Biochemist: How does a nanobody grip a surface that mixes exposed hydrophobic side chains with polar groups and bare backbone? The target is macrophage mannose receptor 1-like protein from Percomorphaceae, possibly a single domain of it.

Target: MMCPEGWEVFQGRCYSFVNEDMTWPQAQSNCAMMDSMLVSVHSAQEYGFLQQLTSNNGNQNAWLGGFYLQDQWLWIDGSWFYNNSWGSESPDSSNPCLLLNTYVAWSNSPCNVGGFASICVKNSNVRKSIFVFA

Starting nanobody, numbered sequentially: QVQLVESGGGSVQAGGSLRLSCAASGVTSGILNMGWFRQAPGKQREFVAAISLYRDATYYADSVKGRFTITRDNAKNTMYLQMDSLKPEDTAVYYCNALRLSRSGEPYLYWGQGTQVTVSS

Modelled complex:
């Protein structure tokens, strides 16, 4: 299992807490520059880990890879947002970008106005293949 | 703007196989993931499978795990869905989609026209 120096490992994935206030698009672009994505949450256990990571970095909120588009919530990594029963509540669509909250289930914010830290994720053992768009 | 063109749909007997293709063209830089959804008459559109192009991760709905396989061919900007062990319950119009990020990180979601898959018993 291999994570870059400074990244945390959880269940085969590597996570970086980026403790700089950004908009959601800036945060996703920042994760992309580190060969990663804003985190898409696949389980309640993962969410709890991310809450602890966020709290350990002195924050109550952090951008996640969730966003509202075309009448649905989506994860940036393409996994199905509604697979998680703990995320079945639909946040207010007028605030279409998703935030982790360390005290409750997630919250949300306008994508281009709030400034929050963020969490990037990538696989710990990535077969290379990646950036190959024509 | 991204254009998505599905192909490979058709009719097959239960237990058979089909392979769907989704070719992307237009502004394809920044595509982050692609996926398949399906909609049967009288039902809501449901997630089938997705592939993340940054990390080569794949995701499947429980109803298709072990039977369907999503892959990609970066040289052709094409995603495939191999559907094995097909059941009548797989009958639906299958739609591909693609999520693209702009240079500023804004997400845009594009859909293909759909291709019919019919599985007879």
């Amino acid at each position: 299992m291999m994570c870059p120096e400074g990244w945390e490992v959880f269940q085969g994935r590597c996570y970086s807490f980026v403790n700089e206030d950004m908009t959601w698009p800036q945060a996703q672009s920042n994760c992309a520059m580190m060969d990663s994505m804003l985190v898409s949450v696949h389980s309640a256990q993962e969410y709890g880990f991310l809450q602890q990571l966020t709290s350990n970095n002195g924050n109550q909120n952090a951008w996640l890879g969730g966003f509202y588009l075309q009448d649905q919530w989506l994860w940036i990594d393409g996994s199905w947002f509604y697979n998680n029963s703990w995320g079945s509540e639909s946040p207010d669509s007028s605030n279409p970008c998703l935030l982790l909250n360390t005290y409750v289930a997630w919250s949300n914010s306008p994508c281009n106005v709030g400034g929050f830290a963020s969490i990037c994720v990538k696989n710990s053992n990535v077969r290379k293949s990646i950036f190959v768009f024509a | 703007q991204v254009q998505l063109v599905e192909s490979g749909g058709g009719s097959v007997q239960a237990g058979g196989s089909l392979r769907l293709s989704c070719a992307a063209s237009g502004v394809t830089s920044g595509i982050l993931n692609m996926g398949w959804f399906r909609q049967a008459p009288g039902k809501q559109r449901e997630f089938v499978a997705a592939i993340s192009l940054y990390r080569d991760a794949t995701y499947y709905a429980d109803s298709v795990k072990g039977r369907f396989t999503i892959t990609r061919d970066n040289a052709k900007n094409t995603m495939y869905l191999q559907m094995d062990s097909l059941k009548p319950e797989d009958t639906a119009v299958y739609y591909c989609n693609a999520l693209r990020l702009s240079r500023s990180g804004e997400p845009y979601l594009y859909w293909g026209q759909g291709t019919q898959v019919t599985v007879s018993s």

Structural biologist: It has to cover the greasy patches while replacing the hydrogen bonds that buried polar groups lose to water. All structures here are computed, and each binding change reflects a prediction model's assessment of the interface, not a measurement.

Biochemist: What does Y54H+L109S do to the binder?

Structural biologist: It is predicted to be severely damaging, leaving no reliable pose. Y54 in CDR2 rests against target M37, and L109 in CDR3 against target Q70. Both replacements offer less hydrophobic surface, but either could be responsible.

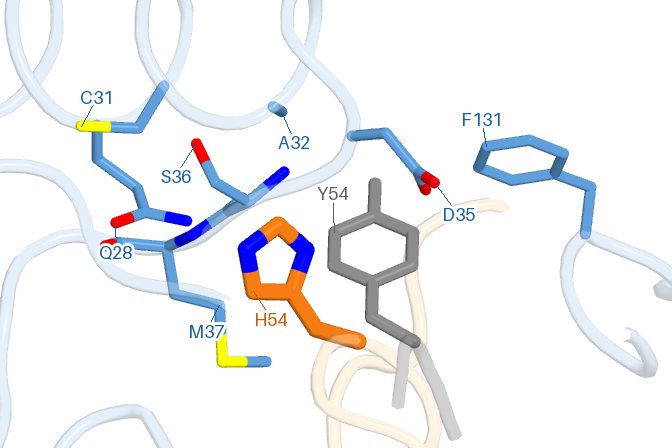
Y54H overlaid on the earlier pose near target D35 and M37, with old side chains gray, new ones orange and target residues blue. In every panel, a dashed line is a polar contact in that particular model; a bond that most other predictions lack is treated as absent in the text.

Biochemist: And Y59N+E106K?

Structural biologist: Binding is predicted to weaken sharply, again without a credible pose. Y59 in CDR2 contacts target H42 and S79 and hydrogen-bonds to target D77, a reach asparagine probably lacks. The charge reversal in CDR3, near target P25, may contribute.

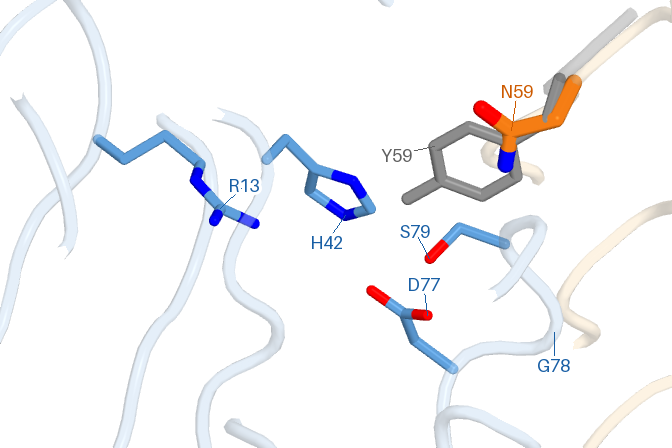
Y59N beside target H42, D77 and S79.

Biochemist: What about N33V+S52R?

Structural biologist: This is predicted to be very damaging, and the placement becomes uncertain. Valine cannot make the side-chain hydrogen bond from N33, in CDR1, to target I76's backbone. Arginine in CDR2 may also crowd target M37 and D77.

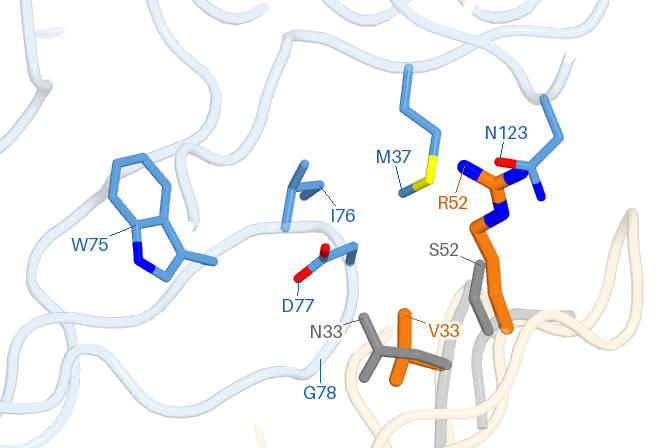
N33V+S52R near target M37, I76 and D77.

Biochemist: How does A50L+G105P+P107R fare?

Structural biologist: It is predicted to weaken binding greatly, with no dependable pose. A50 sits against target G78, where leucine may not fit. P107 lies on target W24 and F67, and moving a proline could reshape CDR3.

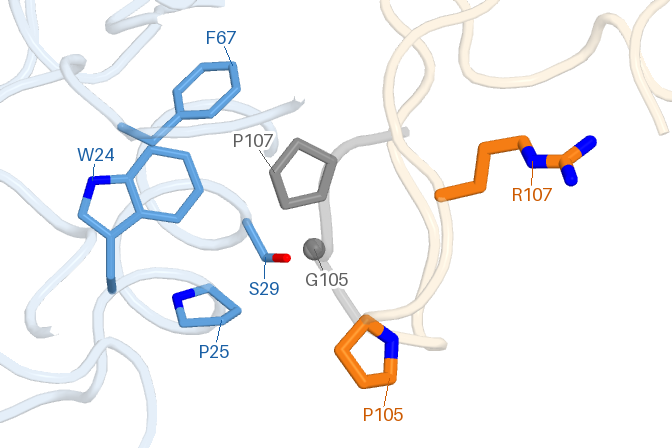
G105P+P107R overlaid on the earlier pose near target W24, P25 and F67.

Biochemist: And L32V+M34V?

Structural biologist: The pair is predicted to be advantageous and becomes the current lead. In CDR1, V32 keeps leucine's contact with target M37 but loses that with target I76, while position 34 has no consistent contact either way. The contacts don't explain the gain.

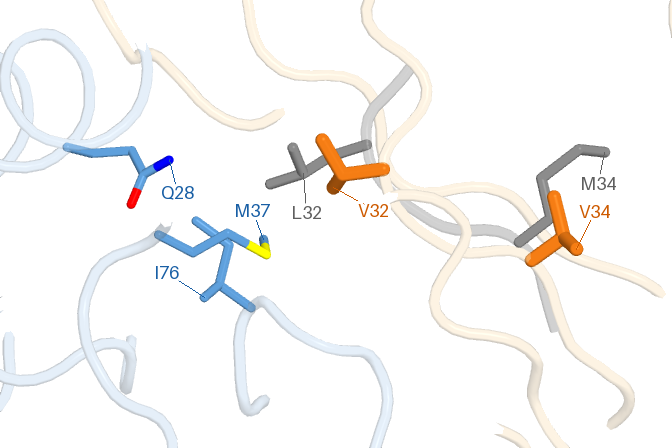
L32V+M34V near target Q28, M37 and I76.

Biochemist: What does R55L+R103I+P107M do to that lead?

Structural biologist: It is predicted to weaken binding. In CDR2, L55 escapes the like charge of target R13 but gives up a salt bridge to target D77 and hydrogen bonds to target N123. I103 loses a backbone hydrogen bond to target S29, and M107 additionally reaches target I76. The pose shifts, further obscuring the cause.

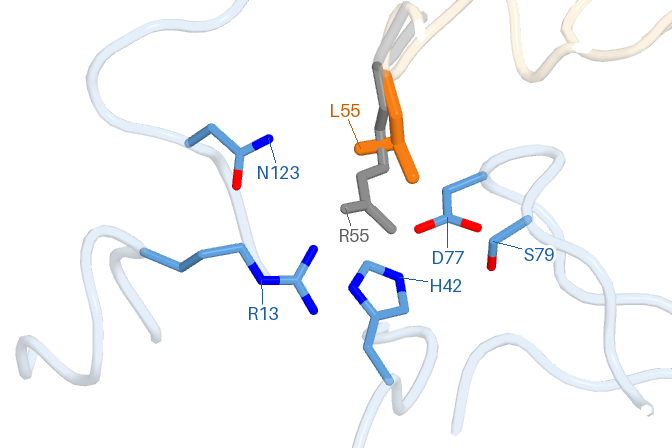
R55L near target R13, D77 and N123, with the old binder overlaid on the new pose.

Biochemist: And R103P+E106W?

Structural biologist: That variant is predicted to be damaging. P103 keeps the bond to target S29, and W106 extends beyond target P25 to C111 and N112. However, the pose moves and binder Y54 leaves target D35, so the added surface may come at a cost.

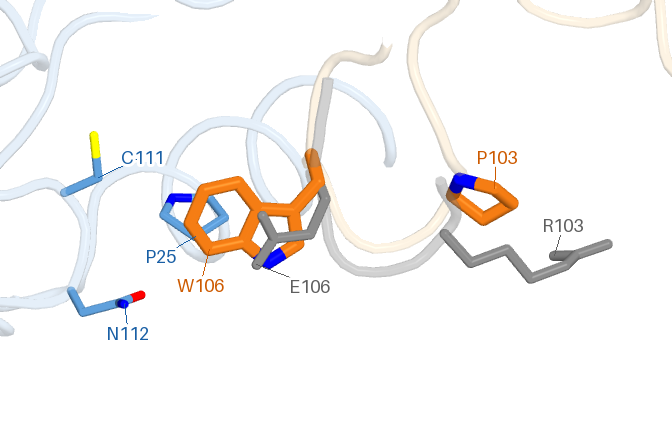
R103P+E106W near target P25, C111 and N112.

Biochemist: What about R55L+L101V?

Structural biologist: This is predicted to strengthen binding and becomes the current lead. L55 lies against target D77 and S79, while V101 in CDR3 keeps target I76 but releases Q28. The pose shifts, moving binder N33's hydrogen bond to target G78's backbone. Relieving repulsion from target R13 may help, though R55L also appears in a losing variant, so its partners matter.

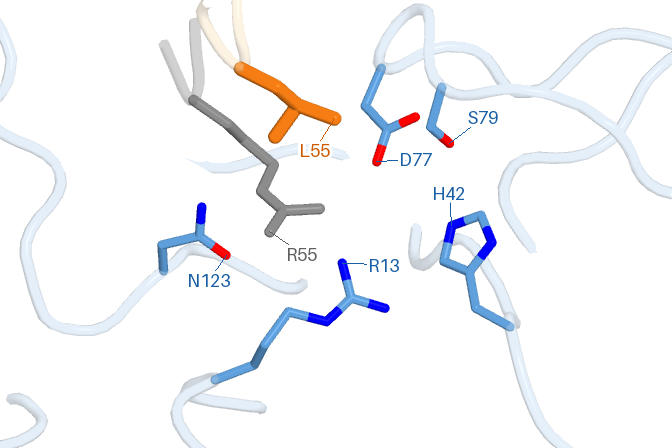
R55L near target R13, D77 and S79.

Biochemist: And S104D+G105Y?

Structural biologist: Binding is predicted to weaken substantially. Both CDR3 positions lose their light touch around target P25 and S29, and binder E106 leaves target P25. The loop may need glycine's flexibility or small size.

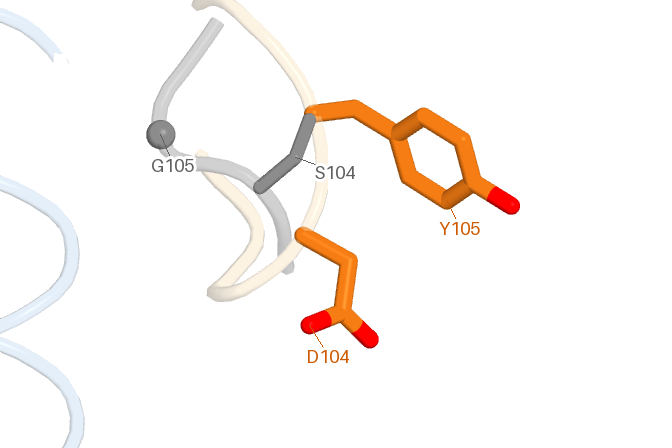
S104D+G105Y, with the old binder overlaid on the new pose and no target residue close enough to draw.

Biochemist: How about V32T+R103T?

Structural biologist: It is predicted to be tolerated, with little change, so the lead stays. T32 adds a hydrogen bond to target I76's backbone, perhaps only repaying the cost of burying a hydroxyl. T103 keeps the backbone bond to target S29, which evidently doesn't require arginine.

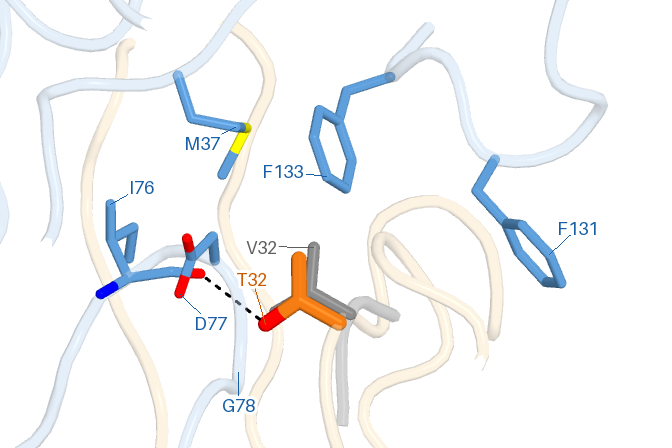
V32T near target M37, I76 and D77.

Biochemist: And V101G+G105L?

Structural biologist: The combination is predicted to be highly damaging. Without a side chain, position 101 only grazes target I76, and L105 finds no steady partner. The pose shifts, and CDR3 loses its hold on target P25 and S29.

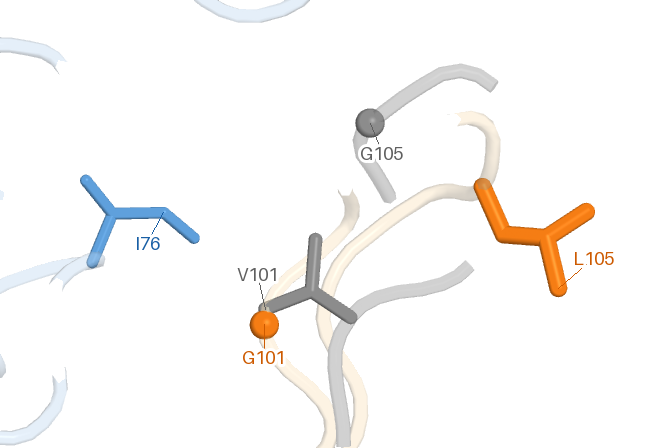
V101G+G105L near target I76, with the old binder overlaid on the new pose.

Biochemist: What does Y59V+S104P do?

Structural biologist: It is predicted to weaken binding markedly. Y59 now spans target S79 and W80, whereas valine reaches only W80. P104 takes over the bond to target S29 from binder R103, and binder E106 leaves target P25, suggesting a rearranged loop.

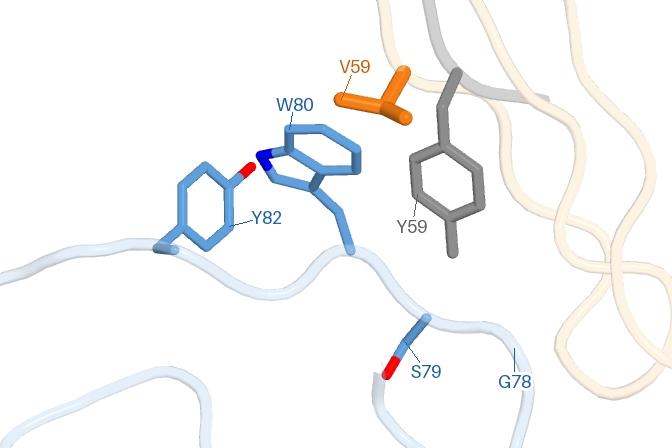
Y59V near target S79 and W80.

Biochemist: And Y59V+S104M+E106I?

Structural biologist: This is predicted to be damaging, though less so. M104 and I106 keep their predecessors' contacts around target P25, while V59 merely skims target W80. That points toward the missing aromatic ring, without isolating it.

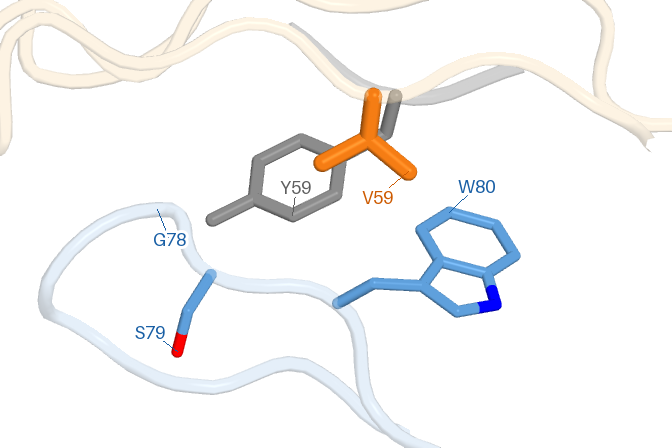
Y59V beside target G78, S79 and W80.

Biochemist: What about V32I+N33Q+S104A?

Structural biologist: It is predicted to be advantageous and becomes the current lead. I32 settles against target M37 and D77, where valine's contact has become marginal. Q33 preserves the bond to target G78, and A104 stays peripheral. Binder F37 regains target W80, and binder L109 reaches target Q72. Fuller packing plausibly helps, but the edits share the credit.

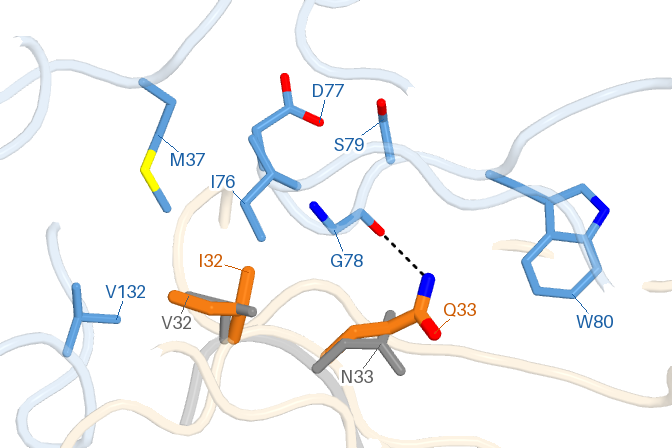
V32I+N33Q near target M37, D77 and G78.

Biochemist: And G105S+E106Q?

Structural biologist: Binding is predicted to weaken. S105 makes no lasting contact, Q106 loosens from target P25, and binder R103 loses its bond to target S29. Even a small side chain at 105 may disturb the loop.

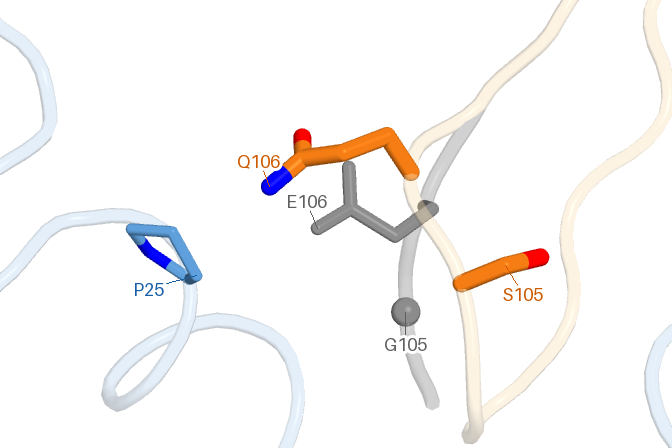
G105S+E106Q near target P25, with the old binder overlaid on the new pose.

Biochemist: How does Q33R+G105D fare?

Structural biologist: It is predicted to be damaging. R33 reaches target W80 but forfeits the hydrogen bond to target G78. D105 has no stable contact, binder E106 leaves target P25, and binder R103 switches from target S29 to A32.

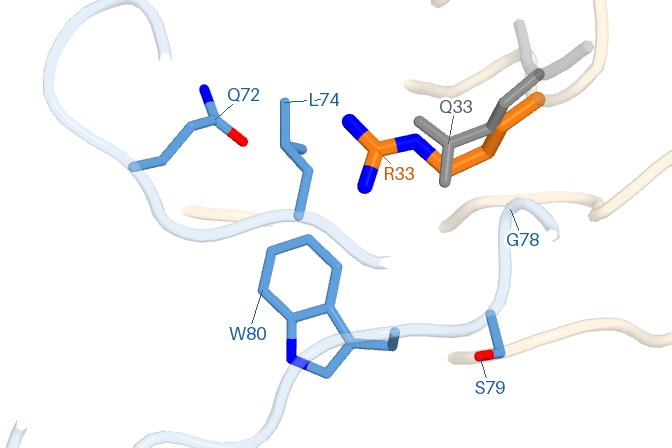
Q33R near target G78 and W80.

Biochemist: And T28M+A104Q?

Structural biologist: These edits are predicted to be tolerated, leaving the lead in place. In CDR1, M28 drops threonine's contact with target F131, while Q104 brushes target P25, Q26 and S29 as alanine does. Neither side chain seems central.

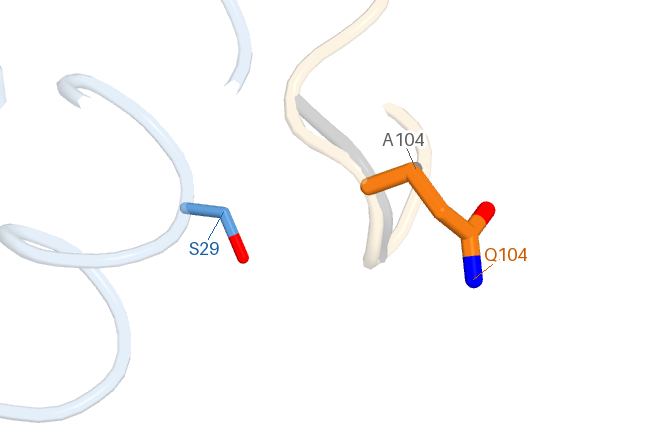
A104Q beside target S29.

Biochemist: What about Y54E+A104F?

Structural biologist: They are predicted to weaken binding severely. E54 still touches target M37 and D77, but puts a carboxylate beside an aspartate, which likely repels it. F104 remains peripheral. The pose shifts, pulling binder I32 off target M37 and D77.

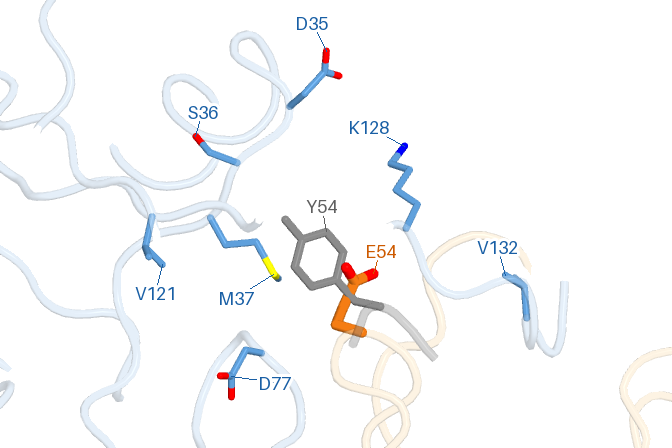
Y54E near target D35, M37 and D77.

Biochemist: Which design comes out best overall?

Structural biologist: The one carrying L32I+N33Q+M34V+R55L+L101V+S104A. It is predicted to bind far more strongly than the start, with a confidently modelled interface.

Its sequence: QVQLVESGGGSVQAGGSLRLSCAASGVTSGIIQVGWFRQAPGKQREFVAAISLYLDATYYADSVKGRFTITRDNAKNTMYLQMDSLKPEDTAVYYCNALRVSRAGEPYLYWGQGTQVTVSS

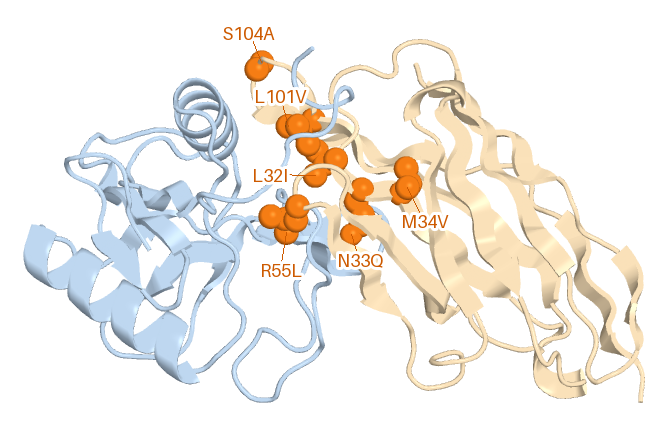
The final complex, with the target pale blue, the binder pale orange and side chains differing from the start as orange spheres.

Biochemist: So what does this target want from a binder?

Structural biologist: The predictions favor nonpolar cover around a few hydrogen bonds, though every variant combines edits, so individual preferences are inferences. Binder F37, F47, A50 and Y59 gather around target W80. Binder I32 and Y54 cover target M37 and D77, with L55 alongside, and an amide at 33 bonds to the backbone of target G78. The backbone of binder G30 and I31 pairs with target F131.

In CDR3, the models favor hydrophobic L99, V101 and P107 against target W24, F67 and I76. Binder L109 and W111 hydrogen-bond to target Q70, and the backbone at 103 to target S29. Binder positions 28 and 104 allow some variety.

The predictions disfavor replacing either tyrosine at 54 or 59, putting acid beside target D77, losing the amide at 33 or stripping the side chain from 101. They also favor keeping G105, since every variant that replaces it is predicted to weaken binding.